Client: Carboxylates are content in water, so how does a binder grip a site lined with aspartate and glutamate? My target is a superoxide dismutase family protein from an Actinomycetota bacterium, and I have a 63-residue minibinder.

Target: MPRLRTAALTLLAATTLAACGGNDPEAAGEGMTAPLVDANGTGKGTVTIAFDDKAATVTVKATGLAPGLHGFHVHKTGVCEPDSADPAKPETKGAFLSAEGHLAKEGQSHGDHDGDLPSLLVQEDGSAELVATSDRLTRADVLDDDGSAIMIHEMPDNFGNVPDRYTPTLDDTTKKTGDAGSRVACAVLEG

Starting binder: QISLFFFFLLNYFKPYRRRQRQQQKREQRKQELEEKLKEAMKQGDIKGVIKAIEALEDLEYYW

This is the structural model for those sequences.
Amino acid sequence: MPRLRTAALTLLAATTLAACGGNDPEAAGEGMTAPLVDANGTGKGTVTIAFDDKAATVTVKATGLAPGLHGFHVHKTGVCEPDSADPAKPETKGAFLSAEGHLAKEGQSHGDHDGDLPSLLVQEDGSAELVATSDRLTRADVLDDDGSAIMIHEMPDNFGNVPDRYTPTLDDTTKKTGDAGSRVACAVLEG
Amino acid sequence: QISLFFFFLLNYFKPYRRRQRQQQKREQRKQELEEKLKEAMKQGDIKGVIKAIEALEDLEYYW
Repeated sequence: MPRLRTAALTLLAATTLAACGGNDPEAAGEGMTAPLVDANGTGKGTVTIAFDDKAATVTVKATGLAPGLHGFHVHKTGVCEPDSADPAKPETKGAFLSAEGHLAKEGQSHGDHDGDLPSLLVQEDGSAELVATSDRLTRADVLDDDGSAIMIHEMPDNFGNVPDRYTPTLDDTTKKTGDAGSRVACAVLEG
Repeated sequence: QISLFFFFLLNYFKPYRRRQRQQQKREQRKQELEEKLKEAMKQGDIKGVIKAIEALEDLEYYW
């Protein structure tokens, strides 16, 4: 019993130290911190979201990613399933597809979805940090019973900025998703 | 002790419950948009038709 209590206190203290290391997010209002994981369950860092009466602040600290720009979004459904079917096209399977599309209201286009965020720049050592504010993310939409998923994609996001002079036709992948590719890391946001 | 086990079971099935609820919301929204499309077509509301078609296409989002 004493050794089990000591081990539990050590784990709790380590958890508390990690939480205390981010003291400033608590001053920014109610929020949460969630782990980022890849499809193998490997930790890829953390995401913190905090809300005040004007905006949400998203803080990402990522590791172990490929260098370069990565699409970075909030998705509609708070699940991070490593092998799942796309609910809209069940024959399509892949990592984190059951998180569905970007968090959005009806009529929003890619680049202007509520869940569209600045892309993540990953350094040569595989690390990245980002702090982004958004007045389109609300606690009610992000932390509802369905939750939300923070998603890091494989490729850069086009932000919907693909003028007709680039191509005479624009497919749905490019127009609706930003052509950011597969989903490489996921964190569940929930209340 | 029973409360802890109950919480474990609820969290274990949480992804399934979320998928099912989202599927139900999607189907309900699809039906609403199909009704809006039908009404806009009857009224000759061209902007309403375009808006409803675009919203229906967004429900088939896959990535």

Consultant: It has to replace that water with suitable partners. Every structure and binding effect here is computed, and none is measured. The binder's first helix presents lysines and arginines to target E81, E100, E106, D146 and E190, while its second helix and tail lie by target K176 and T177. Each mutant is compared with the parent sequence, meaning the best so far, and mutations always refer to the binder.

Client: What does Q22→E do?

Consultant: Computed binding goes down sharply. Q22 hydrogen-bonds to target T77 and the K76 backbone, and rests against D146. The mutant has no reliable pose, but a new negative charge beside that aspartate would probably be repelled.

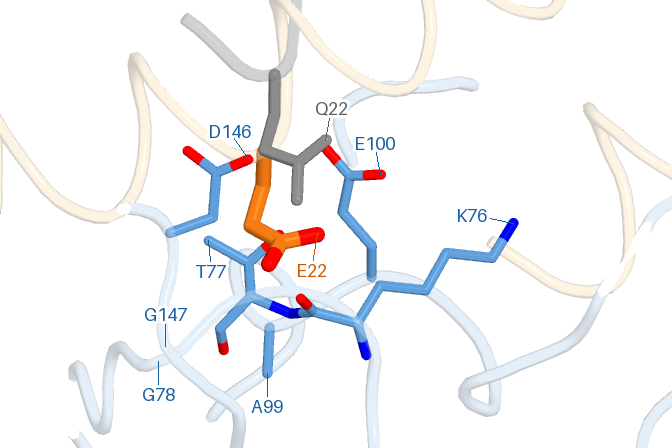
Q22→E laid onto the parent's pose near target K76, T77 and D146, with the old side chain gray, the new one orange and target residues blue. These views use one predicted model apiece and draw its polar contacts as dashes; the text goes by what most predictions agree on, which may be fewer bonds.

Client: And Y62→I + W63→N, in the tail?

Consultant: The pair is predicted to boost binding, and becomes the parent sequence. Y62 only grazes target D86, whereas isoleucine nestles against D86, P87, L97, E100 and R183, and its backbone hydrogen-bonds to R183. N63 loses tryptophan's backbone bond to R183, keeps the T177 contact, and hydrogen-bonds to H153 and the G181 backbone. Smaller side chains may seat the tail better, though the credit can't be divided.

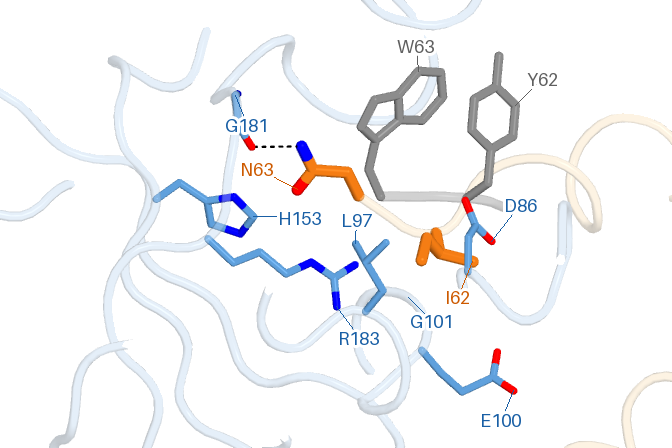
Y62→I + W63→N with target D86, L97, H153, G181 and R183.

Client: What about I62→A?

Consultant: That is computed to be unfavorable, and no dependable pose emerges. A lone methyl group presumably can't fill the space isoleucine occupies by target P87 and L97.

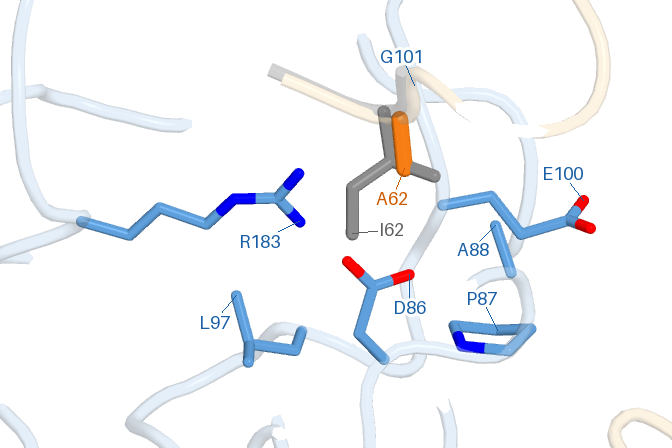
I62→A with target D86, P87, L97 and E100.

Client: How does P15→R + D58→N fare?

Consultant: It is predicted to diminish binding. Arginine touches target V79 just as proline does. On the second helix, D58's salt bridge to target K176 becomes a neutral hydrogen bond, and binder R29 also stops packing against target E106. The lost charge pair is a plausible cause, but either mutation could be responsible.

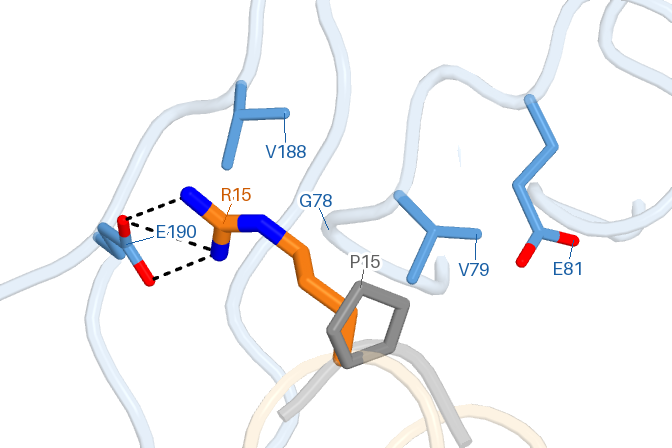
P15→R with target V79, E81 and E190.

Client: R26→Y + R29→H?

Consultant: The prediction is strongly deleterious, with no trustworthy pose. In the parent sequence, R26 lies against target P87 and A88 and pairs with E100, while R29 pairs with E106. Tyrosine is neutral and histidine mostly so, which probably costs both salt bridges.

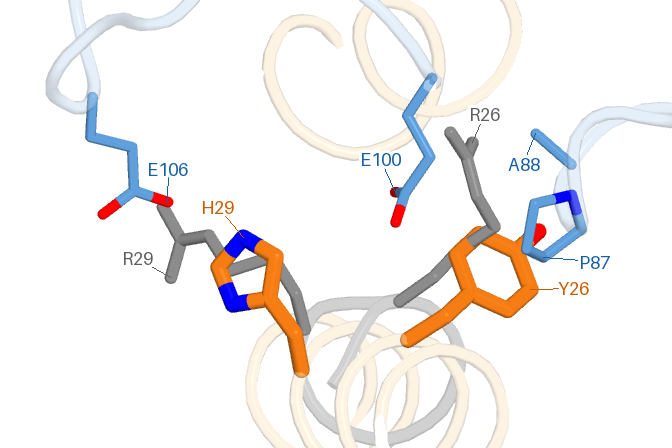
R26→Y + R29→H with target P87, A88, E100 and E106.

Client: What happens with Q22→R?

Consultant: Computed binding goes down. Glutamine here touches target T77 and E100 and hydrogen-bonds to D146. Arginine makes a salt bridge to D146 and a hydrogen bond to T77, but binder R29 and I62 lose packing against target E106 and R183, respectively. Fitting in a long, charged side chain may disturb the rest of the interface.

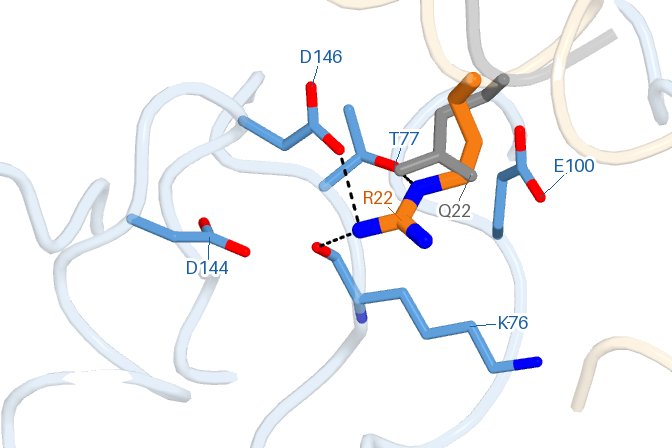
Q22→R with target K76, T77, E100 and D146.

Client: And R18→L + D58→R?

Consultant: Together they are computed to be highly unfavorable, leaving the pose uncertain. R18, on the first helix, hydrogen-bonds to the backbone of target G78, D145 and D146 and pairs with E190; leucine's side chain can do neither. R58 would also put a positive charge by target K176. Either could account for the loss.

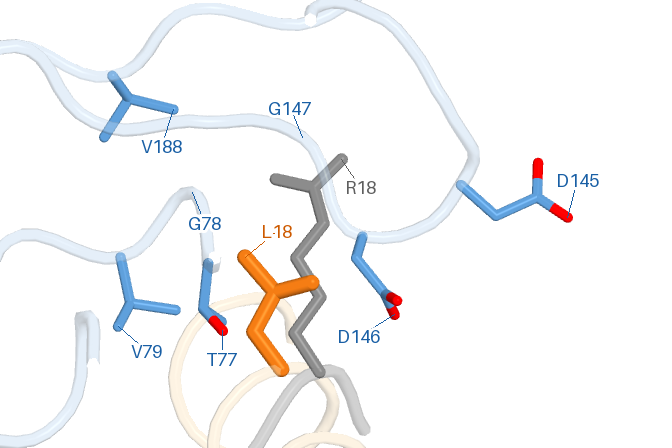
R18→L laid onto the parent's pose near target G78, V79, D145 and D146.

Client: What of K25→A + D58→T?

Consultant: Computed binding drops steeply, and the mutant can't be placed reliably. The two mutations remove the charges behind a salt bridge on each helix, K25 to target D146 and D58 to target K176. Their separate costs are unknown.

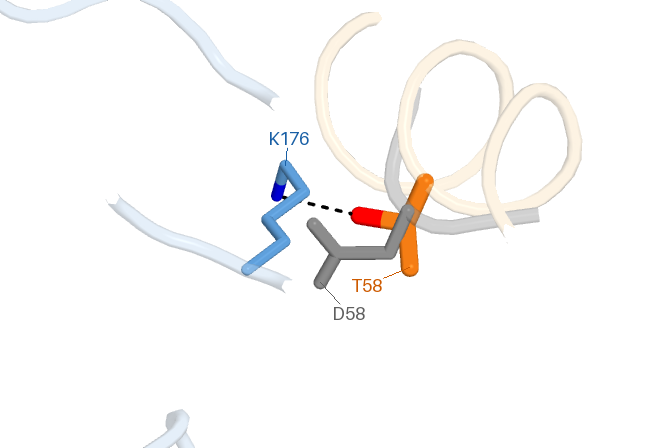
D58→T with target K176.

Client: R19→E + Y61→K?

Consultant: This mutant is predicted to diminish binding greatly and has no convincing pose. R19 pairs with target E81, while Y61, in the tail, hydrogen-bonds to target D172 and lies against K176 and T177. The mutations would set like charges near E81 and K176 and remove an aromatic ring, all plausible penalties.

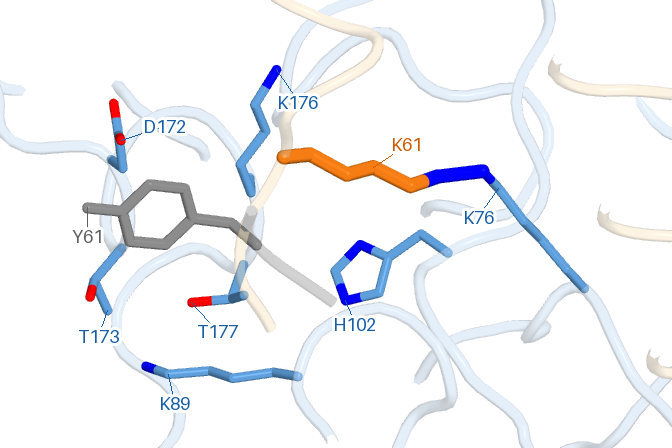
Y61→K with target D172, K176 and T177.

Client: How about P15→N?

Consultant: It is predicted to be beneficial, so it joins the parent sequence. Both residues touch target V79, and binder Q22 loses its packing against target D146, so the contacts don't explain the gain. Replacing proline may ease the first helix by restoring a backbone NH. Arginine would do that too, but its mutant also carries D58→N.

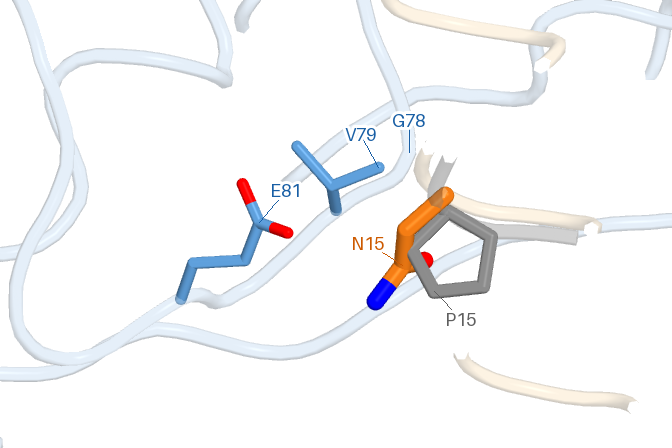
P15→N with target G78, V79 and E81.

Client: And R17→M?

Consultant: That is predicted to be roughly neutral, and the parent sequence keeps R17. The arginine only brushes target D145 and methionine makes no lasting contact, suggesting that this first-helix position lies at the interface's margin.

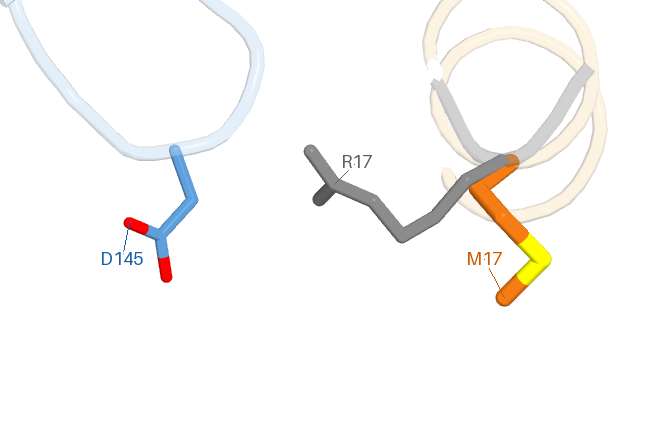
R17→M with target D145.

Client: K14→D + K25→R?

Consultant: Computed binding goes far down, with no credible pose. K14 pairs with target E190, which would likely repel aspartate. Arginine at 25 retains the charge that lysine offers target D146, so the reversal at 14 is the likelier cause, though it isn't tested alone.

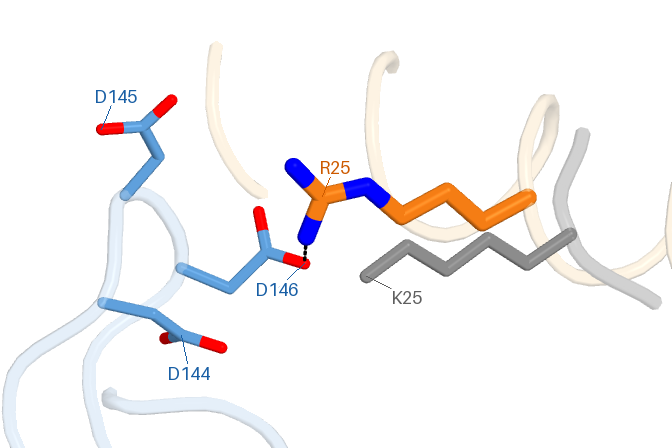
K25→R with target D144, D145 and D146.

Client: What does R18→K give?

Consultant: It is computed to be unfavorable. Lysine keeps the salt bridge to target E190 and the bond to the G78 backbone, but loses those to the D145 and D146 backbone. Contacts gained by binder R21 and Q22 don't compensate. Charge alone seems insufficient, since arginine's broad guanidinium group can reach several carbonyls at once.

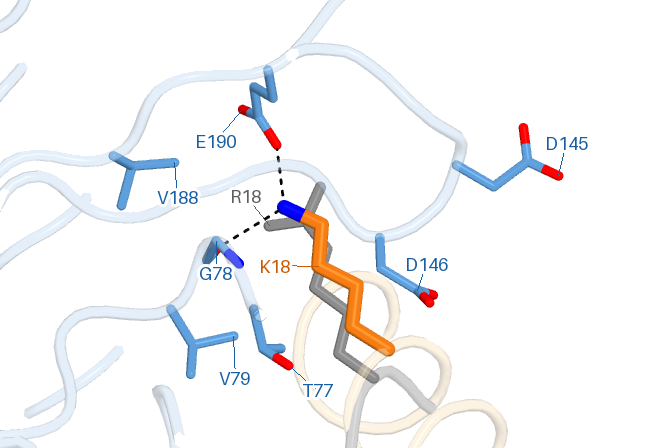
R18→K with target G78, D145, D146 and E190.

Client: And I62→F?

Consultant: The mutation is predicted to be deleterious. Phenylalanine touches target E100 and G101 and makes a backbone bond to R183, but gives up isoleucine's contacts with D86, P87 and L97. Binder R26 also loses target A88. With alanine falling short too, this spot appears to prefer a medium-sized, branched side chain.

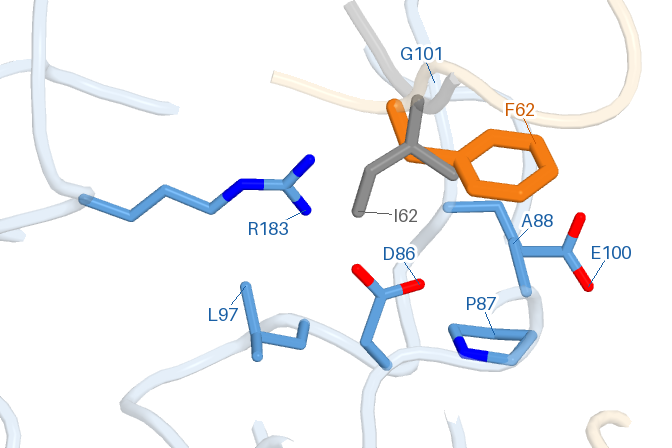
I62→F with target D86, P87, L97, E100 and G101.

Client: What about Q22→A?

Consultant: Computed binding goes up, and alanine is carried forward. Glutamine's hydrogen bonds to target T77 and D146 disappear, leaving only contact with E100, so the contacts alone don't account for it. Those bonds may not repay the cost of desolvating and immobilizing glutamine. A preference for something small and uncharged would fit the glutamate and arginine results as well.

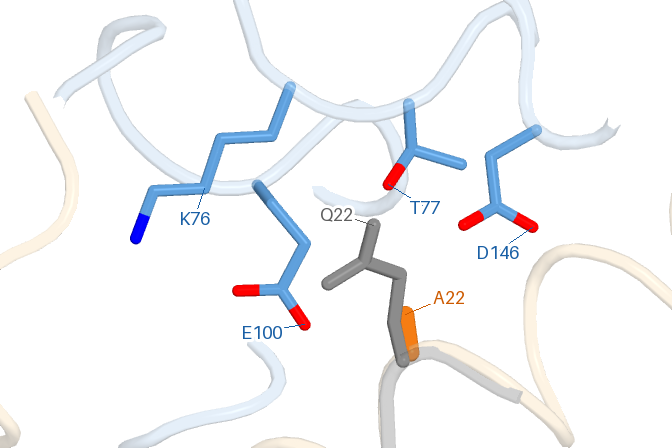
Q22→A with target T77, E100 and D146.

Client: And E54→D + E57→S, on the second helix?

Consultant: The pair is predicted to boost binding and is kept. Both glutamates merely skim target K176. D54 now makes a salt bridge and a backbone hydrogen bond to it, while S57 rests against it and hydrogen-bonds to target D172. Binder Y61 loses its own bond to D172 but gains contact with T173, and binder K36 loses a salt bridge to target E106. Shorter side chains may let the helix sit closer, though neither mutation is isolated.

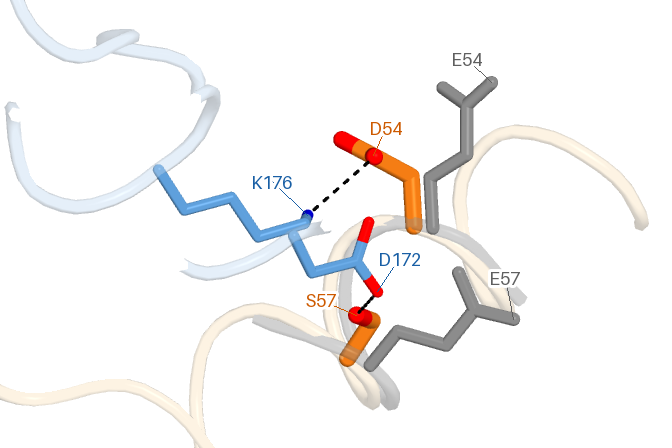
E54→D + E57→S with target D172 and K176.

Client: Which design comes out best overall?

Consultant: The one carrying P15→N + Q22→A + E54→D + E57→S + Y62→I + W63→N. Its predicted binding is far better than the starting design's, and its interface is modelled with confidence.

Final binder: QISLFFFFLLNYFKNYRRRQRAQQKREQRKQELEEKLKEAMKQGDIKGVIKAIDALSDLEYIN

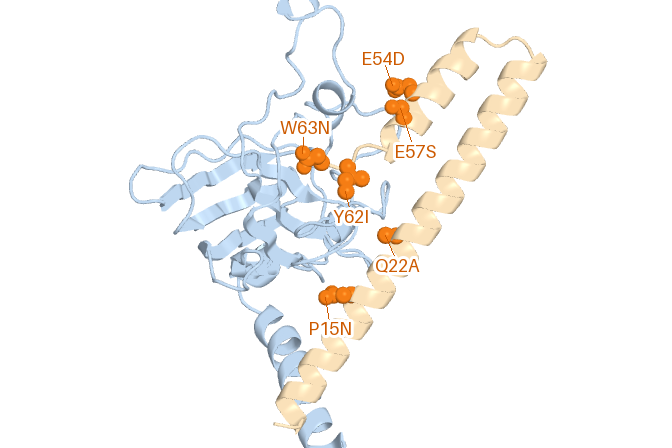
The final complex, with the target pale blue, the binder pale orange and side chains that differ from the start as orange spheres.

Client: So what does this target want from a binder?

Consultant: The predictions favor positive charges along the first helix: K14 and R18 for target E190, R19 for E81, R21 and K25 for D146, R26 for E100 and R29 for E106. Of these, only R18 is tested alone, and it needs arginine, apparently for its backbone hydrogen bonds. Position 22 does best with alanine, and 15 prefers asparagine to proline.

Around target K176 and D172, they favor short acidic or polar residues on the second helix, namely D54, S57 and D58. In the tail, they favor Y61 lying against that same patch, isoleucine at 62 by target P87 and L97, and N63 hydrogen-bonding to target H153 and G181.

They argue against removing or reversing the paired charges, putting either charge at 22, and placing anything as small as alanine or as bulky as phenylalanine at 62.